The nanobody covered a surface of the DUF2922 domain-containing protein from Bacillota where a helix, strand residues and a charged loop come together. All structures and binding effects described here were computed rather than measured, and may be mistaken.

Target: MITKRLELIFQNAAGNRSTLAVIDPRENLTEAEVRAAMELILAKNIFTSPGGDLVAIVGARIVTREVTDIIAA

Starting nanobody: EVQLVESGGGLVQAGGSLRLSCAASGFTFSDNIMGWYRQAPGKQRVVVASILTNGNTYYSNSVKGRFTISRDNAKNTVYLQMNSLKPEDTAVYYCAKDNIFSYLGRYGDADYWGQGTQVTVSS

The two are predicted to dock like this:
């Protein structure tokens, strides 16, 4: 079983990282599409973290998890 | 009272074209991401196309090159031009008021949905 999540990594006002996750992201998302979404998140200022508002983009990544049963349940 | 009303569905032969429209009300249309999703019988509702406030678009691989999403902010309307239709495109098509997370995800988790319009493509 393979599952994916898109991690959007931001810097908050305290200088720490805060990560927002999207489960089952769209296929073939480009850097431009993901960056545009992250810029909208910053511009609308609709999310905050324990260290304050999100202030900058740090990065984004797809995290893939694969589960292979050796003994089927 | 958000309302999304789809129209333009119907029966069409493979290779044909349809244009879907979605009239929106109850929110500031120009400030919101809009999307089209579809649900085939027995399947999850999945993204077909999205359009951001700045006009940038997204298409699923299954429709890229054949479908075009557009919006008319003066008329509070989003469109889906569907060309080169295939039997696999048969589904109920839903207009959606997306949020930024539903825009990045492949399944429907939008803020609001229309009631849907049936598109049937015969072989």
């Amino acid at each position: 079983m393979i599952t994916k999540r898109l991690e959007l990594i931001f810097q908050n006002a305290a200088g720490n990282r805060s990560t927002l996750a999207v489960i089952d992201p769209r296929e073939n998302l480009t850097e431009a599409e993901v960056r545009a979404a992250m810029e909208l998140i910053l511009a609308k200022n609709i999310f905050t973290s324990p260290g304050g508002d999100l202030v900058a983009i740090v990065g984004a990544r797809i995290v893939t998890r694969e589960v292979t049963d050796i003994i089927a349940a | 009272e958000v309302q999304l009303v789809e129209s333009g569905g119907g029966l069409v032969q493979a290779g044909g074209s349809l244009r879907l429209s979605c009239a929106a009300s109850g929110f500031t249309f120009s400030d919101n991401i809009m999307g089209w999703y579809r649900q085939a019988p027995g399947k999850q509702r999945v993204v077909v196309a999205s359009i951001l406030t700045n006009g940038n678009t997204y298409y699923s691989n299954s429709v890229k090159g054949r479908f075009t999403i557009s919006r008319d902010n003066a008329k509070n309307t989003v469109y889906l031009q569907m060309n080169s239709l295939k039997p696999e495109d048969t589904a109920v098509y839903y207009c959606a008021k997306d949020n930024i997370f539903s825009y990045l995800g492949r399944y429907g988790d939008a803020d609001y949905w229309g009631q849907g319009t049936q598109v049937t493509v015969s072989s």

Numbering is sequential along each chain, not by an antibody scheme.

## Round 1: I100W, Y103I

In the binder's CDR3, I100 lay against target A37, L40 and I41, while Y103 touched A37 and hydrogen-bonded through its backbone to R26. Predicted affinity was essentially unchanged, and the start remained the working design. W100 covered target A36, A37 and L40, and I103 kept the backbone bond, suggesting an even trade of hydrophobic contacts.

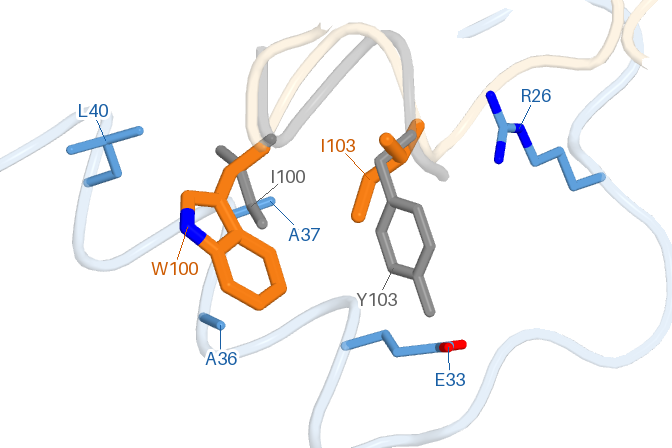
I100W and Y103I near target R26, A37 and L40, with the old binder laid onto the new pose (old side chains gray, new orange, target blue). In every panel, a dashed line is a polar contact in that particular model; the discussion ignores those that don't recur across predictions.

## Round 2: L104F, G105A

Binder L104 sat among target L6, V22, L29 and A37, and both it and G105 made backbone hydrogen bonds to R26. The pair was computed to be neutral and was not kept. Both bonds survived, and F104 exchanged target L29 for L8 and V34, so this hydrophobic patch apparently had room for a ring.

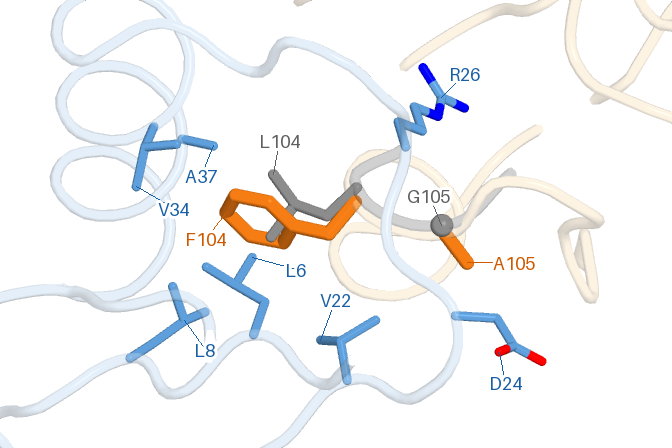
L104F and G105A among target L6, L8, V22, R26 and V34.

## Round 3: F101Q, Y103I

Binder F101 rested on target L20, V22 and F47, and Y103 on A37. The variant was a poorer predicted binder, with no reliable pose. Since Y103I had been tolerated in round 1, polar glutamine facing a nonpolar surface was the likelier cause.

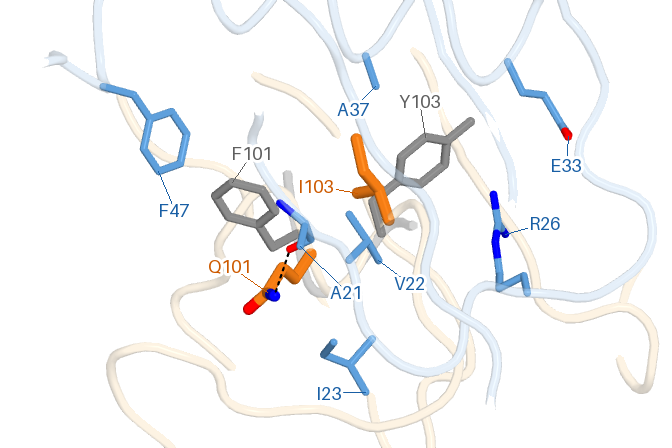
F101Q and Y103I beside target V22, R26, A37 and F47.

## Round 4: S102W, G105Q

Binder S102 and G105 both held target R26 through their backbones. Predicted affinity fell. The complex could not be modelled with confidence, but two bulky side chains may have crowded the turn around that arginine.

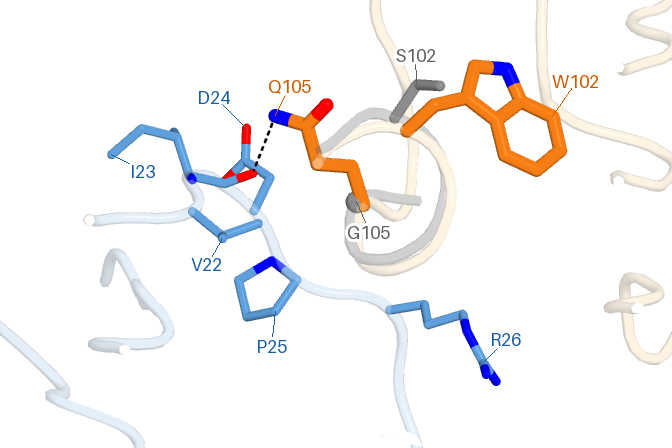
S102W and G105Q along target V22 through R26.

## Round 5: L52F, Y58V

In CDR2, L52 had no consistent partner, whereas Y58 leaned on target R26 and hydrogen-bonded to the E27 backbone. A large predicted loss followed, leaving the pose uncertain. Valine lacks tyrosine's ring and hydroxyl, although the larger F52 could also have contributed.

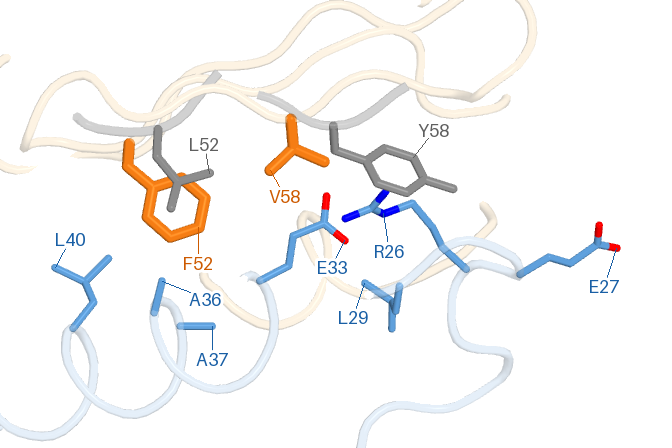
L52F and Y58V near target R26, E27, A36 and L40.

## Round 6: N56T, Y107G

Binder N56 made no lasting contact, and Y107 lay against target D24. The pair was computed to be favorable and entered the working design. T56 reached target A36, and binder I33 and L52 gained contacts with L40 and A36, while G107 had no steady partner. Threonine's methyl group may have suited the helix, or glycine may have let CDR3 settle differently.

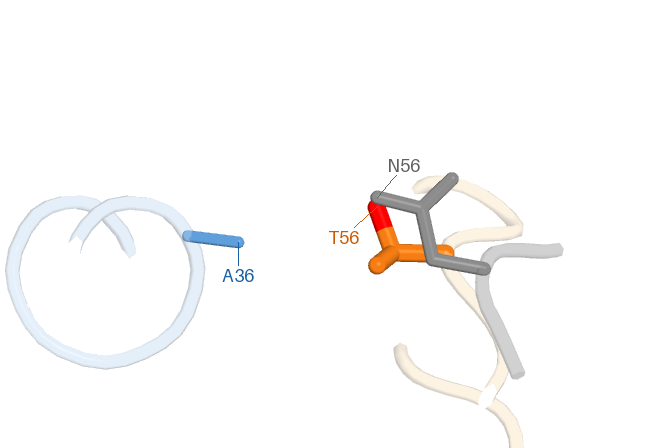
N56T beside target A36.

## Round 7: F101W, Y103F, D109N

Binder F101 touched target V22 and F47, Y103 met R26 and A37, and D109 had no regular contact. Predicted affinity rose sharply, and all three substitutions were carried forward. W101 added target L20 and F103 added E33, while N109 stayed unengaged. Broader packing may have helped, as might removing a negative charge from a binder facing several acidic residues.

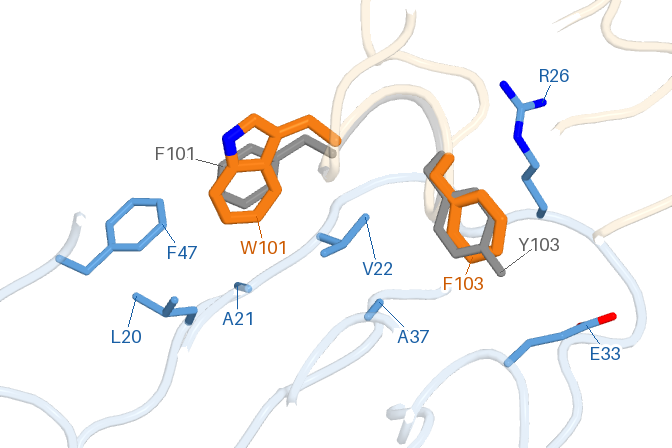
F101W and Y103F with target L20, V22, E33, A37 and F47.

## Round 8: I100K, F103H

Binder I100 contacted target L40 and I41, and the F103 ring contacted E33 and A37. This was a much poorer predicted binder, without a dependable pose. Lysine and histidine probably brought too much polarity to the largely nonpolar helix face.

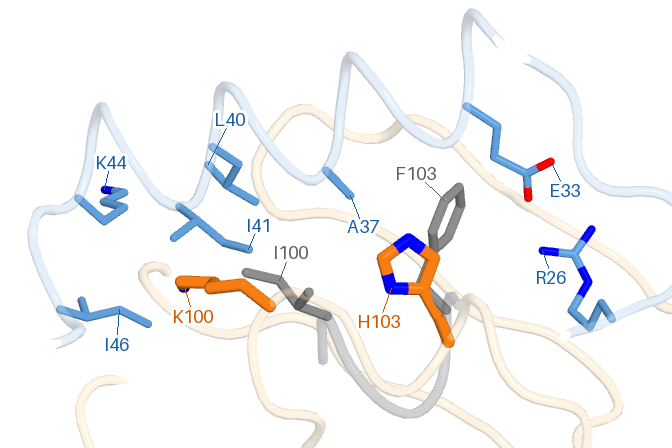
I100K and F103H facing target E33, A37, L40 and I41.

## Round 9: L104P, G105A

Binder L104 occupied the patch around target L6 and V22 and, like G105, bonded to R26 through its backbone. The substitutions were computed to be strongly unfavorable, and no clear pose emerged. With G105A tolerated in round 2, proline was the likelier problem: it lacks both leucine's reach and a backbone NH.

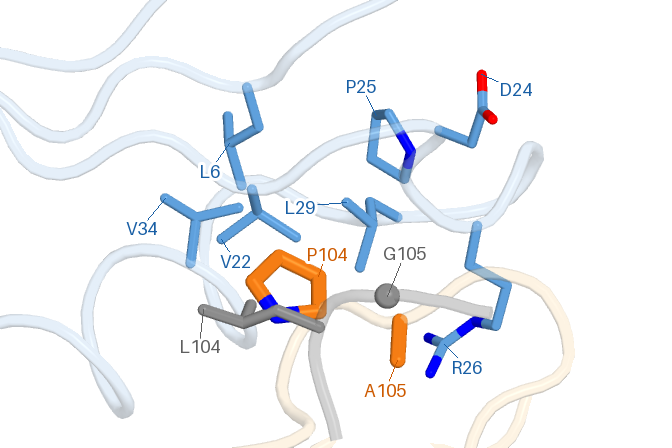
L104P and G105A near target L6, V22, R26 and L29.

## Round 10: L52E, S102N

Binder L52 touched target A36, and the S102 backbone bonded to R26. Predicted affinity fell steeply, and the binder's placement was unresolved. Burying glutamate against the helix could have been costly, or asparagine could have disturbed the CDR3 turn.

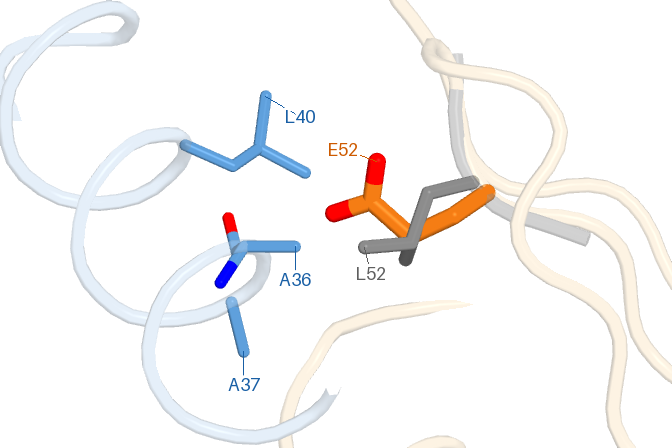
L52E beside target A36, A37 and L40.

## Round 11: W101R, G107Y

Binder W101 covered target L20, V22 and F47, while G107 only grazed I23 and D24. The result was a large predicted loss. R101 lost target V22, Y107 returned to D24, and binder S102 released target R26. New bonds from binder S50 and D98 to R26 did not compensate, perhaps because a charge now sat on a hydrophobic patch.

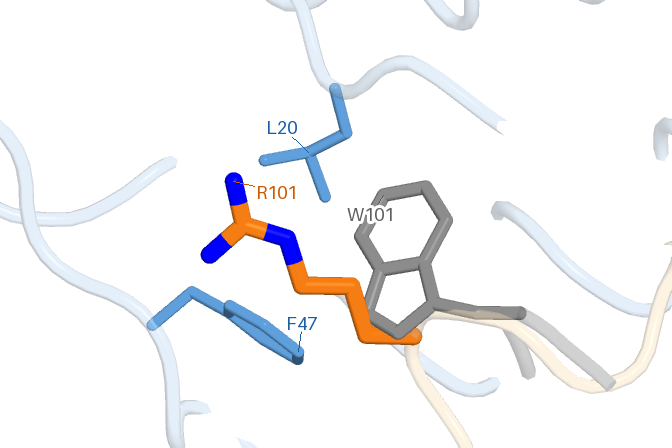
W101R against target L20 and F47, with the old binder laid onto the new pose.

## Round 12: W101F, A110P

Binder W101 spanned target L20, V22 and F47, and A110 had no stable contact. This better predicted binder became the working design. F101 kept V22 and F47, binder I100 gained target A37, and P110 found no partner. The contacts did not readily explain the gain, though proline may have stiffened CDR3 in a useful shape.

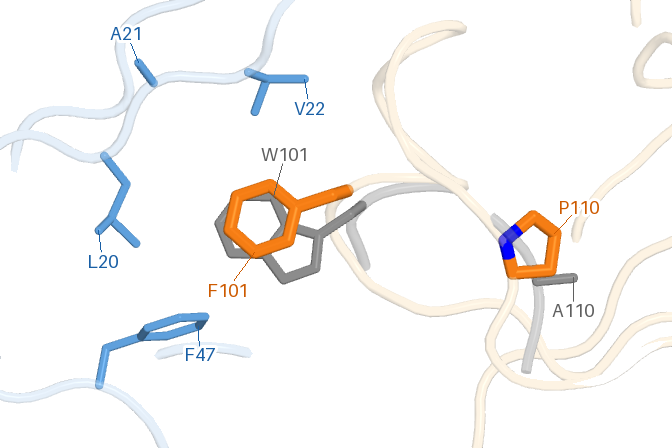
W101F and A110P, shown with target L20, V22 and F47.

## Round 13: F101Y, F103L, G105A

Binder F101 lay on target V22 and F47, and the F103 and G105 backbones held R26. Predicted affinity fell a long way. L103 kept its bond, but A105 did not, and Y101 lost F47. The added hydroxyl may have fitted that nonpolar site poorly, and alanine, tolerated in round 2, may have been harder to accommodate with these neighbors.

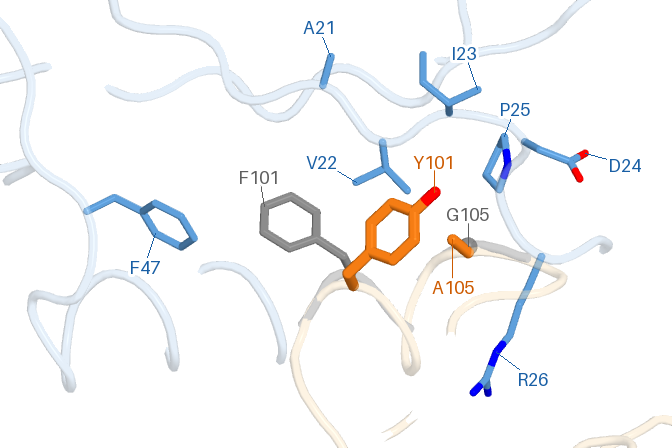
F101Y and G105A near target V22, R26 and F47.

## Round 14: T57N, Y58W, F103Y

Binder T57 brushed target E33, Y58 contacted R26, L29 and the E27 backbone, and F103 bonded to R26. Together the substitutions were computed to be highly unfavorable. N57 stayed peripheral and Y103 touched A37, while W58 met R26 and E33 but lost L29 and the E27 hydrogen bond. Earlier working designs had carried Y103, making Y58W the more plausible cause.

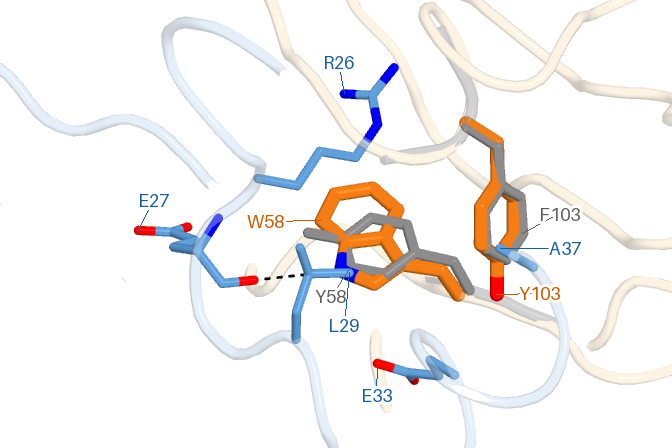
Y58W and F103Y with target R26, E27, L29, E33 and A37.

## Round 15: Y58L, I100K, G105L

Binder Y58 and G105 engaged the target loop at R26, and I100 rested on A37, L40 and I41. The variant was a far poorer predicted binder and could not be placed reliably. The missing hydroxyl, the charge against the helix and the bulk replacing glycine could each have mattered.

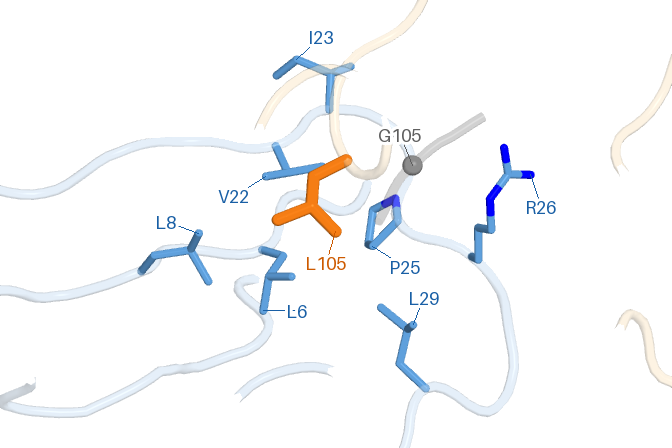
G105L near target V22, P25 and R26, with the variant laid onto the earlier design's pose.

## Round 16: I33D, L52I

In CDR1, I33 touched target L40, while binder L52 covered A36 and A37. The predicted loss was large. D33 only skimmed target L40 and K44, I52 shifted to A36 and L40, and binder G105 lost its bond to R26. A carboxylate and a differently branched side chain probably fitted the helix less well.

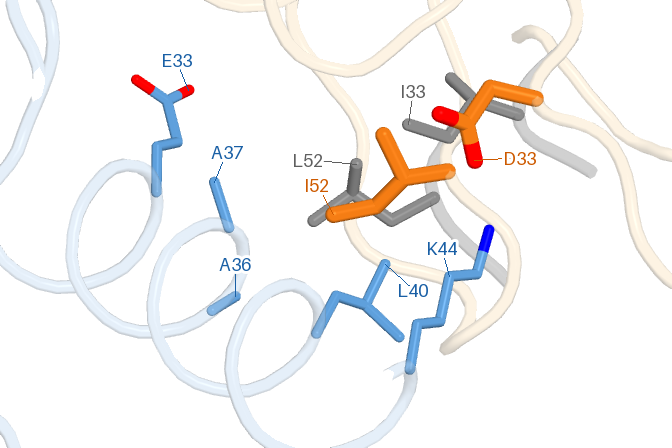
I33D and L52I beside target A36, A37, L40 and K44.

## The resulting design

The working design from round 12 ranked highest and was a far better predicted binder than the start. It carried N56T, Y103F, Y107G, D109N and A110P, and its interface was modelled with confidence.

Final nanobody: EVQLVESGGGLVQAGGSLRLSCAASGFTFSDNIMGWYRQAPGKQRVVVASILTNGTTYYSNSVKGRFTISRDNAKNTVYLQMNSLKPEDTAVYYCAKDNIFSFLGRGGNPDYWGQGTQVTVSS

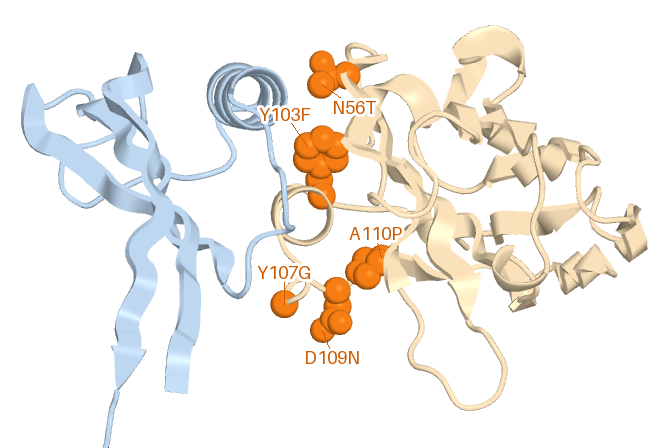
The final complex, with the target pale blue, the binder pale orange and side chains differing from the start as orange spheres.

The predictions favored a binder that combined hydrophobic packing with backbone hydrogen bonds. Binder residues 102 to 105 held target R26 through their main chain, and R106 and G107 paired with the backbones of D24 and I23, with R106 adding a salt bridge to D24. Tyrosine suited binder position 58, offering a ring to target R26 and a hydrogen bond to E27.

For packing, they favored leucine or phenylalanine at binder position 104, phenylalanine or tryptophan at 101, and nonpolar residues at 33, 52 and 100 along the target helix. T56, F103, G107, N109 and P110 arrived in favorable combinations, so their separate contributions remained unknown.

The predictions argued against charge at binder positions 33, 52, 100 and 101, polar groups at 101, proline at 104, large side chains at 102 and 105, and replacing Y58, although each was tested only alongside other substitutions.